Reading a designed interface on a copper chaperone

The target is the copper chaperone PCu(A)C from Xanthomonadales, possibly a single domain of it. Proteins of this family help deliver copper to cytochrome c oxidase.

Target sequence: MNACLRRLGLLLLLAASGCVQAQDAAPAADAPLVASDAWIRTPPPGSPVMAGYVTLRNDGVREVRFAKLRSDAFGAIEIHEMRDSGGMMRMRPVPELVIQPGDTETLAPGGLHLMLFRPTRELADGTKVTIDLLIEDGAPMPVEFELRADAP

The site pairs a strand surface with a proline-rich loop. The strands offer nonpolar side chains, including V49, M82, M88, M89, M91 and F117, with the basic R41 and R90 among them. The loop runs from P43 to P48. A binder here must cover greasy surface while giving the charged groups suitable partners.

The binder is a 63-residue minibinder made of short helices. Every structure and outcome below comes from computation, and none has been tested in the laboratory.

Starting design: MSISELLEKLENPNLSLEEKRELIREQFKAMFGVDVDPEEMLEILAPKDPEMGKIFAKVLEER

The two are predicted to dock like this:
């Protein structure tokens, strides 16, 4: 009779369950965001700020959050929102985007957008720029934006 | 119009204040694709580019 063998067998199953704690690591959080229609409005030459747009779909099972973005093409990047007020657009900083599972967030002219401050180089129509979304509790997500006069 | 051309026009004494305000408005529309409140835009831009902020403030504050 081997009571030690039954305890070890049960403990090994529990330990295997504990070792499968990888399910708590939320492994899908780093990959579930899908970007489409990423573009930057081509500005007048020498502009100190540019506007970026993208559609982001969360195909995962957890919310995705980011407050910070970075690119070697810009000195600073902020998330802003425009609202119509008396026929003129006003804008404010948005401190963080949160995209729930199954939701789509659209950054577009006249709404949510990226403010792209202090371009570090001249960016011409058709140029491609990578901007990293710094996902909270996840890997940075690189997104390729194209400079364009109009939305794709 | 380039930013250099805009800044030259904003310092041109032969342009009226209203003409200069319209140039600023048109420039922001070219940047963003929509009509943006110039005073709101100045408050966002001035901390990021103080030299341009001074030039715009002269025009927008001289009502």
């Amino acid at each position: 009779m081997n009571a030690c063998l039954r305890r070890l067998g049960l403990l090994l199953l529990l330990a295997a369950s504990g070792c499968v704690q990888a399910q708590d690591a939320a492994p899908a959080a780093d990959a579930p965001l899908v970007a489409s229609d990423a573009w930057i409005r081509t500005p007048p030459p020498g502009s100190p700020v540019m506007a970026g747009y993208v559609t982001l779909r969360n195909d995962g099972v957890r919310e995705v959050r980011f407050a910070k973005l970075r690119s070697d093409a810009f000195g600073a990047i902020e998330i802003h929102e425009m609202r119509d007020s008396g026929g003129m657009m006003r804008m404010r900083p948005v401190p963080e985007l949160v995209i729930q599972p199954g939701d789509t967030e659209t950054l577009a002219p006249g709404g949510l957008h990226l403010m792209l401050f202090r371009p570090t180089r001249e960016l011409a129509d058709g140029t491609k720029v990578t901007i990293d979304l710094l996902i909270e509790d996840g890997a940075p997500m690189p997104v390729e934006f194209e400079l364009r006069a109009d939305a794709p | 119009m380039s930013i250099s051309e805009l800044l030259e026009k904003l310092e041109n004494p032969n342009l009226s204040l209203e003409e200069k305000r319209e140039l600023i408005r048109e420039q922001f529309k070219a940047m963003f694709g929509v009509d943006v409140d110039p005073e709101e835009m100045l408050e966002i831009l001035a901390p990021k580019d103080p030299e341009m902020g001074k030039i715009f403030a002269k025009v927008l504050e001289e009502r």

1. Q: The starting design is the first current lead. What happens with D37F, in a loop, and K48H, on helix 3?
A: The variant ranks better, so both edits are carried forward. F37 keeps the backbone-to-backbone hydrogen bond that D37 makes with the target's M89, and adds packing on M88, M89 and R90. K48 forms a salt bridge with E78; H48 instead hydrogen-bonds to E78 and R118, and still packs on F117. Histidine may suit this mixed-charge spot better than lysine, which shares R118's positive charge, but the two edits are not separated.

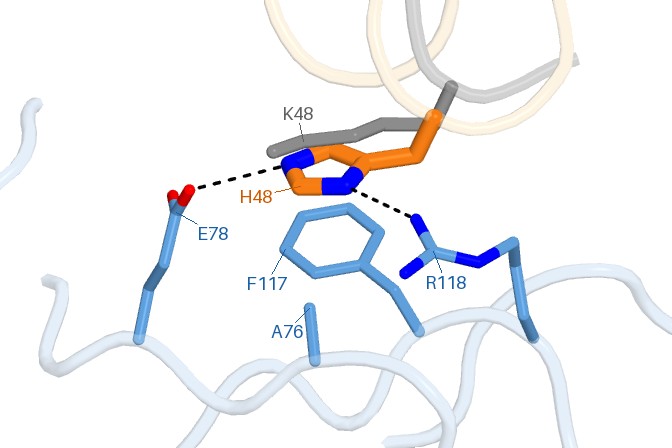
Close-up of K48H, with the old side chain in gray, the new one in orange and target residues E78, F117 and R118 among those in blue. Each close-up shows one of several predicted models, with close polar atoms joined by dashes; some don't hold up in repeat predictions, and the text doesn't count them.

2. Q: What do F37D, in the loop, and E40R, on helix 3, do together?
A: They are computed to be favorable, and both join the current lead. D37 gives up packing on M88 and M89 but gains a salt bridge with the target's R90, keeping its backbone bond to M89. R40 loses E40's salt bridge with R90, yet still packs there and hydrogen-bonds to the backbone of M91. R90 thus keeps an acidic partner, now at position 37, which may be why the swap is tolerated.

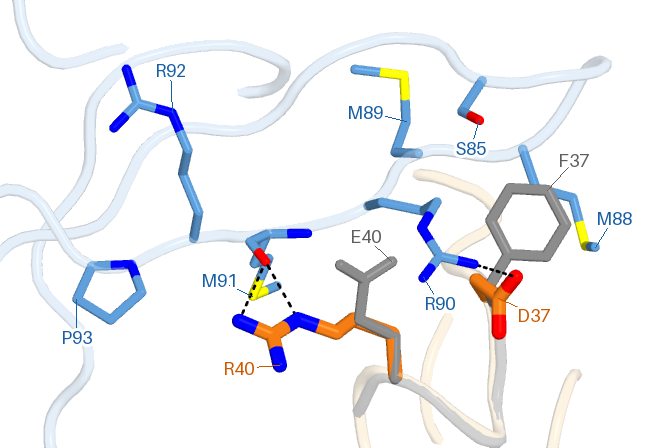
Close-up of F37D and E40R, with target residues M88, M89, R90 and M91 among those drawn.

3. Q: How does the lead respond to G33E, beside helix 2, with R40Y and L45I on helix 3?
A: This variant ranks far worse, and the lead stays as it was. E33 gains a salt bridge with the target's R41 and packs on P109, while Y40 holds the M91 backbone and packs on R90 and M91. I45, however, all but loses L45's packing on P48 and V49, and F32 drops a backbone hydrogen bond to R41. The weaker nonpolar contact at 45 is one possible cause among three edits.

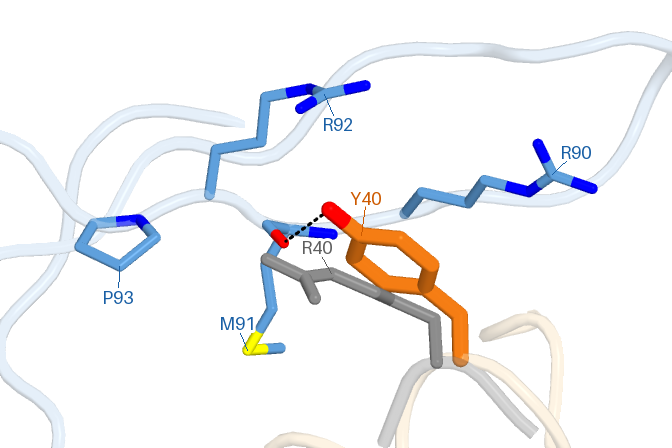
Close-up of R40Y, with target residues R90, M91, R92 and P93 drawn.

4. Q: What follows from S2T, near the start of the chain, and V36S, in the loop before helix 3?
A: The pair ranks worse and is dropped. T2 hardly reaches P45, where S2 packs. V36 lies against M82, whereas S36 shifts to M89. Nearby, I3 loses its backbone bond to P45 and its packing on G46 and S47. A polar serine is probably a poorer neighbor for methionines than valine is.

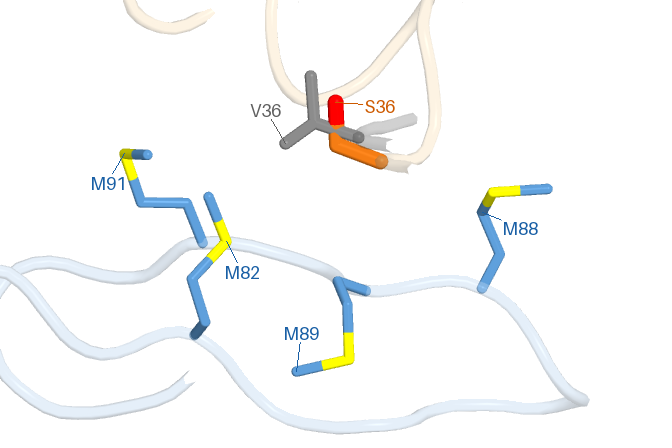
Close-up of V36S, with target residues M82, M88, M89 and M91 drawn.

5. Q: What changes with I3F and L6F, on helix 1, and M31I, on helix 2?
A: The variant ranks better, and all three edits enter the current lead. F3 keeps the same partners as I3: a backbone bond to P45 and packing on G46, S47 and P48. Neither L6 nor F6 steadily touches the target. I31 exchanges M31's packing on S47 for V49 and M50, and its backbone hydrogen-bonds to R41. The larger aromatic at position 3 may cover the loop better, though the contacts do not show which edit matters most.

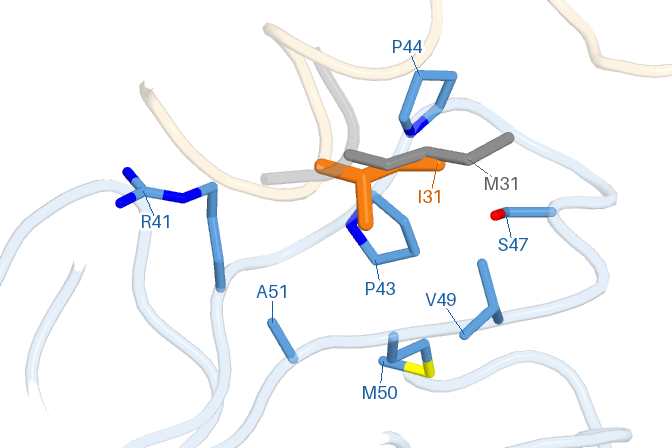
Close-up of M31I, with target residues R41, S47, V49 and M50 among those drawn.

6. Q: What do F3V, on helix 1, and H48E, on helix 3, do?
A: They are computed to be strongly unfavorable, so the lead is unchanged. V3 retains the backbone bond to P45 but loses packing on P48. E48 replaces H48's hydrogen bond to R118 with a salt bridge and still packs on F117. I31 also loses its backbone bond to R41. Valine's smaller side chain probably covers less of the loop, and the new salt bridge does not make up the difference.

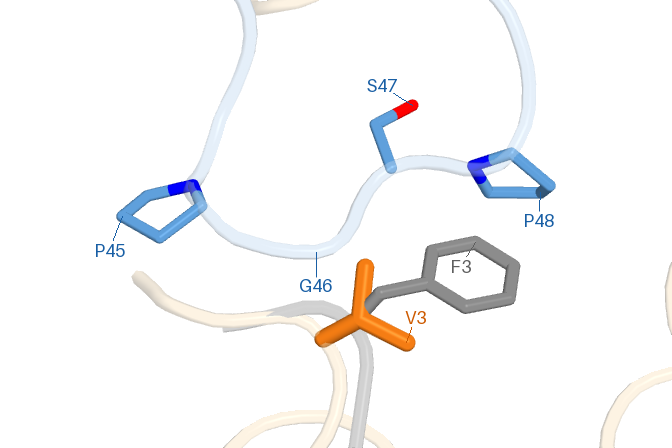
Close-up of F3V, with target residues P45, G46, S47 and P48 drawn.

7. Q: And F3I, D35E in the loop, and H48L?
A: Again the result is far worse, and none of the three is kept. I3 loses P48, E35 gives up the backbone-to-backbone bond D35 makes with M89, and L48 packs on F117 without reaching R118. Leucine's side chain cannot hydrogen-bond, which may contribute, but the three losses arrive together.

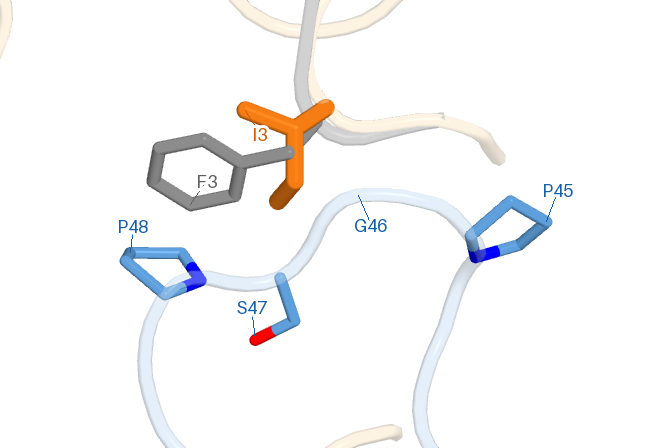
Close-up of F3I, with target residues P45, G46, S47 and P48 drawn.

8. Q: What becomes of the complex with I31Y and F32L, neighbors on helix 2, plus H48L?
A: This variant ranks far worse, and the lead holds. In the lead, F32 touches V49, A51, M82, M91, H113 and M115, and its backbone bonds to Y53. The variant has no reliably predicted placement, so there are no new contacts to compare. Replacing a central aromatic with the smaller leucine may be part of the problem.

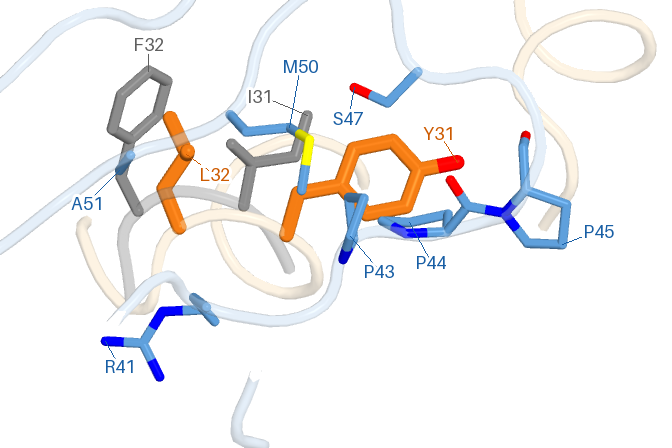
Close-up of I31Y and F32L laid onto the earlier design's pose, with target residues R41, S47, M50 and A51 among those drawn.

9. Q: How does F3V fare when paired with H48I?
A: Much worse than the current lead, which remains in place. V3 once more loses P48, while I48 keeps F117 but not the hydrogen bond to R118. New packing by Q27 and I31 on P44 does not compensate. The likely theme is lost nonpolar cover at 3 and lost polarity at 48, in unknown proportion.

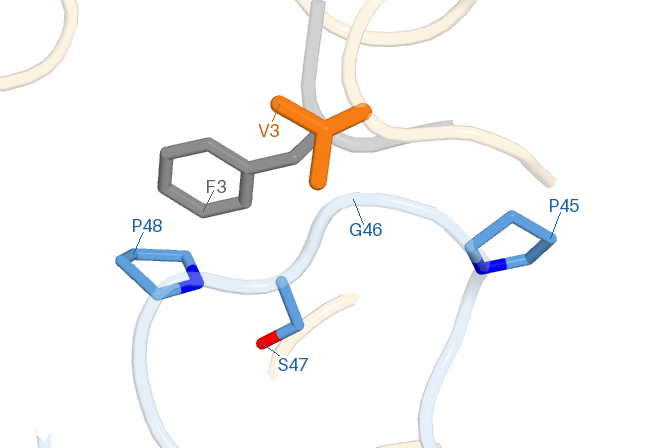
Close-up of F3V, with target residues P45, G46, S47 and P48 drawn.

10. Q: What do F3I and P38V, at the start of helix 3, bring?
A: The pair ranks worse, and the lead stands. I3 keeps its backbone bond to P45 but packs only on G46, and V38 loses P38's contact with M88. M41 gains M115, while F32 loses H113. Isoleucine's smaller surface may again leave the loop less well covered.

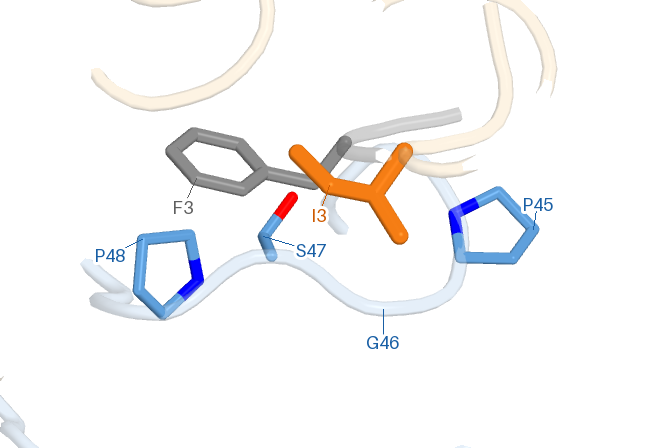
Close-up of F3I, with target residues P45, G46, S47 and P48 drawn.

11. Q: What is the effect of F28W, on helix 2, with V36Q, in the loop?
A: It is computed to be highly unfavorable, and both edits are discarded. W28 packs on V49, which F28 scarcely reaches, and Q36 packs on M82. Yet F32 loses M82, and I31 loses M50 and its backbone bond to R41. Glutamine's polar group may fit poorly among methionines, though tryptophan's bulk could matter as well.

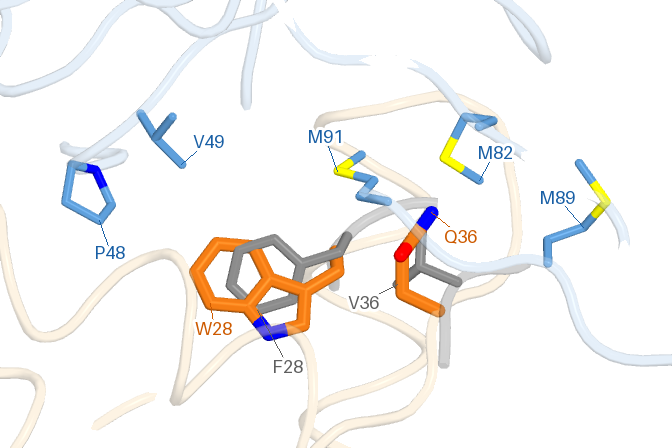
Close-up of F28W and V36Q, with target residues V49, M82, M89 and M91 among those drawn.

12. Q: Can the lead take D37N and L45F?
A: The variant ranks far worse, so D37 and L45 stay. N37 keeps the backbone bond to M89 but loses both packing and salt bridge at R90. F45 still packs on V49 and F117, while F32 lets go of V49 and H113. Uncharged asparagine cannot replace aspartate's salt bridge, a plausible part of the loss.

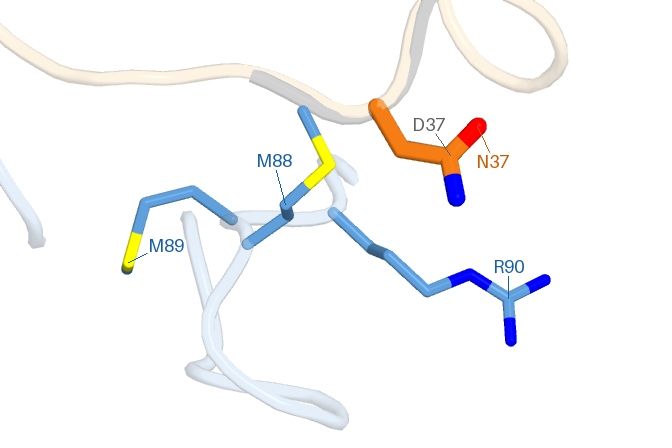
Close-up of D37N, with target residues M88, M89 and R90 drawn.

13. Q: What about F32Y, on helix 2, alongside L45F?
A: This ranks far below the current lead, which is retained. Y32 loses V49 but keeps its other packing and the backbone bond to Y53. F45 exchanges F117 for P48. Tyrosine's added hydroxyl may be unwelcome among mostly nonpolar neighbors; the modest contact changes do not fully explain so large a drop.

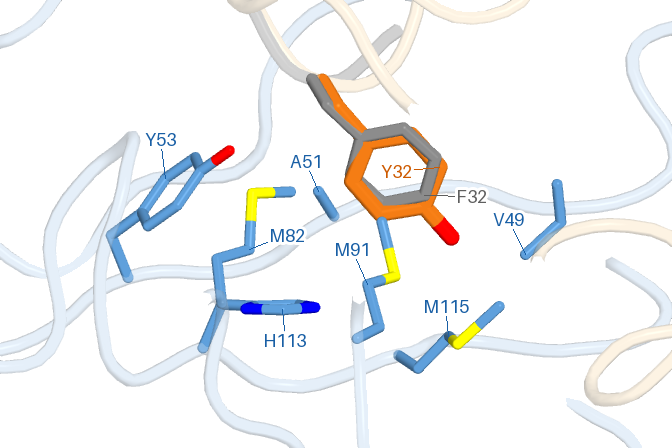
Close-up of F32Y, with target residues V49, M82, H113 and M115 among those drawn.

14. Q: Does F32Y behave differently beside F28L?
A: No, the outcome is again far worse, and the lead is untouched. Y32 loses V49, H113 and the backbone bond to Y53. L28 has no steady contact, though F28 had little to lose. I31 and R40 also lose their hydrogen bonds to the backbone-facing partners R41 and M91. The extra polarity at 32 remains a reasonable suspect.

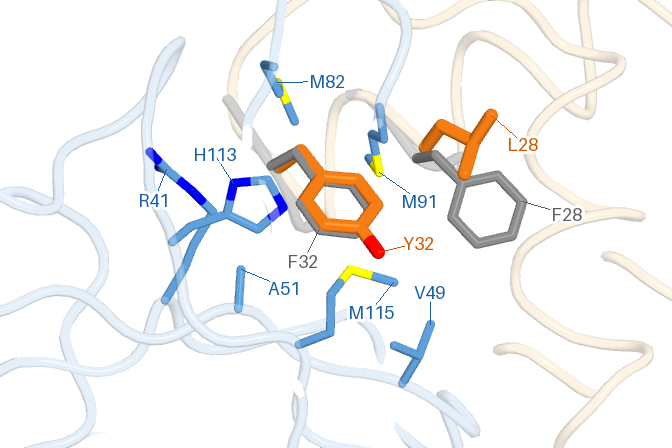
Close-up of F28L and F32Y, with target residues V49, M82, H113 and M115 among those drawn.

15. Q: And F32Y with F28I and P38E?
A: The trio is computed to be strongly unfavorable and goes no further. Y32 loses the same three partners, I28 has no steady contact, and E38 only grazes M88, where P38 packs. A charged glutamate is a poor match for methionine, which may add to the trouble at 32.

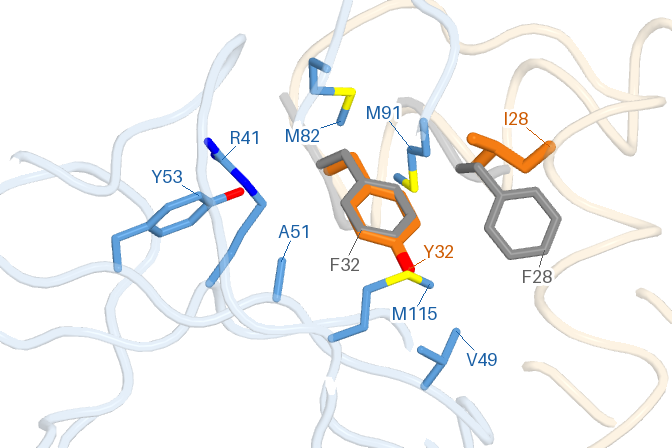
Close-up of F28I and F32Y, with target residues V49, A51, Y53 and M82 among those drawn.

16. Q: What happens with D37S, R40S and A46P, the last two on helix 3?
A: The variant ranks worse, and the lead keeps its residues. S37 holds the M89 backbone and hydrogen-bonds to R90 in place of the salt bridge. S40 still bonds to the M91 backbone but no longer packs on R90. Neither A46 nor P46 steadily touches the target. The small serines probably offer R90 less, even though E43 forms a new salt bridge with it.

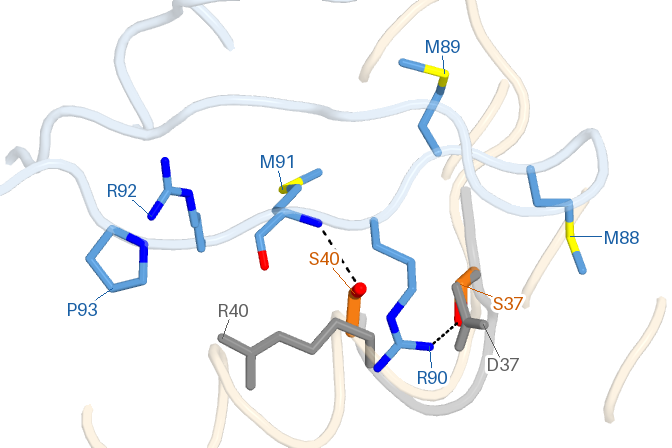
Close-up of D37S and R40S, with target residues M88, M89, R90 and M91 among those drawn.

The overall best is therefore the variant from the fifth question, which ranks far better than the starting design. It carries I3F, L6F, M31I, E40R and K48H.

Final design: MSFSEFLEKLENPNLSLEEKRELIREQFKAIFGVDVDPERMLEILAPHDPEMGKIFAKVLEER

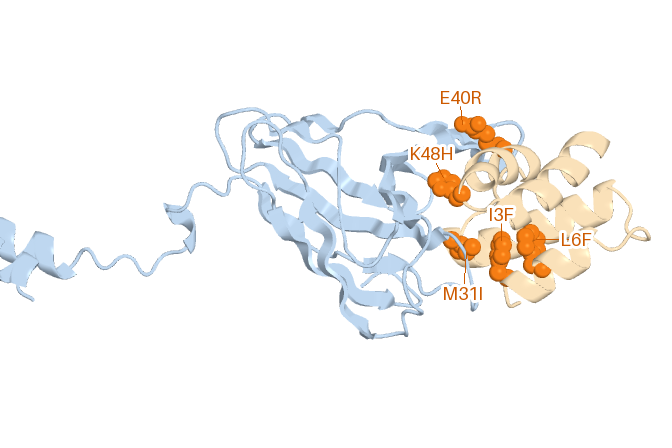
The whole final complex, with the target in pale blue, the binder in pale orange and the side chains that differ from the start as orange spheres.

What does this target want from a binder? The predictions favor a large aromatic at position 3 against the P45 to P48 loop; valine and isoleucine there always accompany a worse rank. They favor phenylalanine at 32, amid V49, M82, M91 and M115, over tyrosine or leucine. Isoleucine at 31 and leucine at 45 add nonpolar cover.

Around R90, they favor aspartate at 37, with arginine at 40 holding the M91 backbone. Phenylalanine at 37 did rank well while E40 supplied the acid, so the pair matters more than either residue alone. At 48, histidine packs on F117 and bonds to R118; glutamate, leucine and isoleucine all appear in poorer variants.

The things to avoid are polar residues at 36, loss of P38's contact with M88, and loss of D35's backbone bond to M89. Because edits always came in groups, these lessons are predicted tendencies, not isolated effects.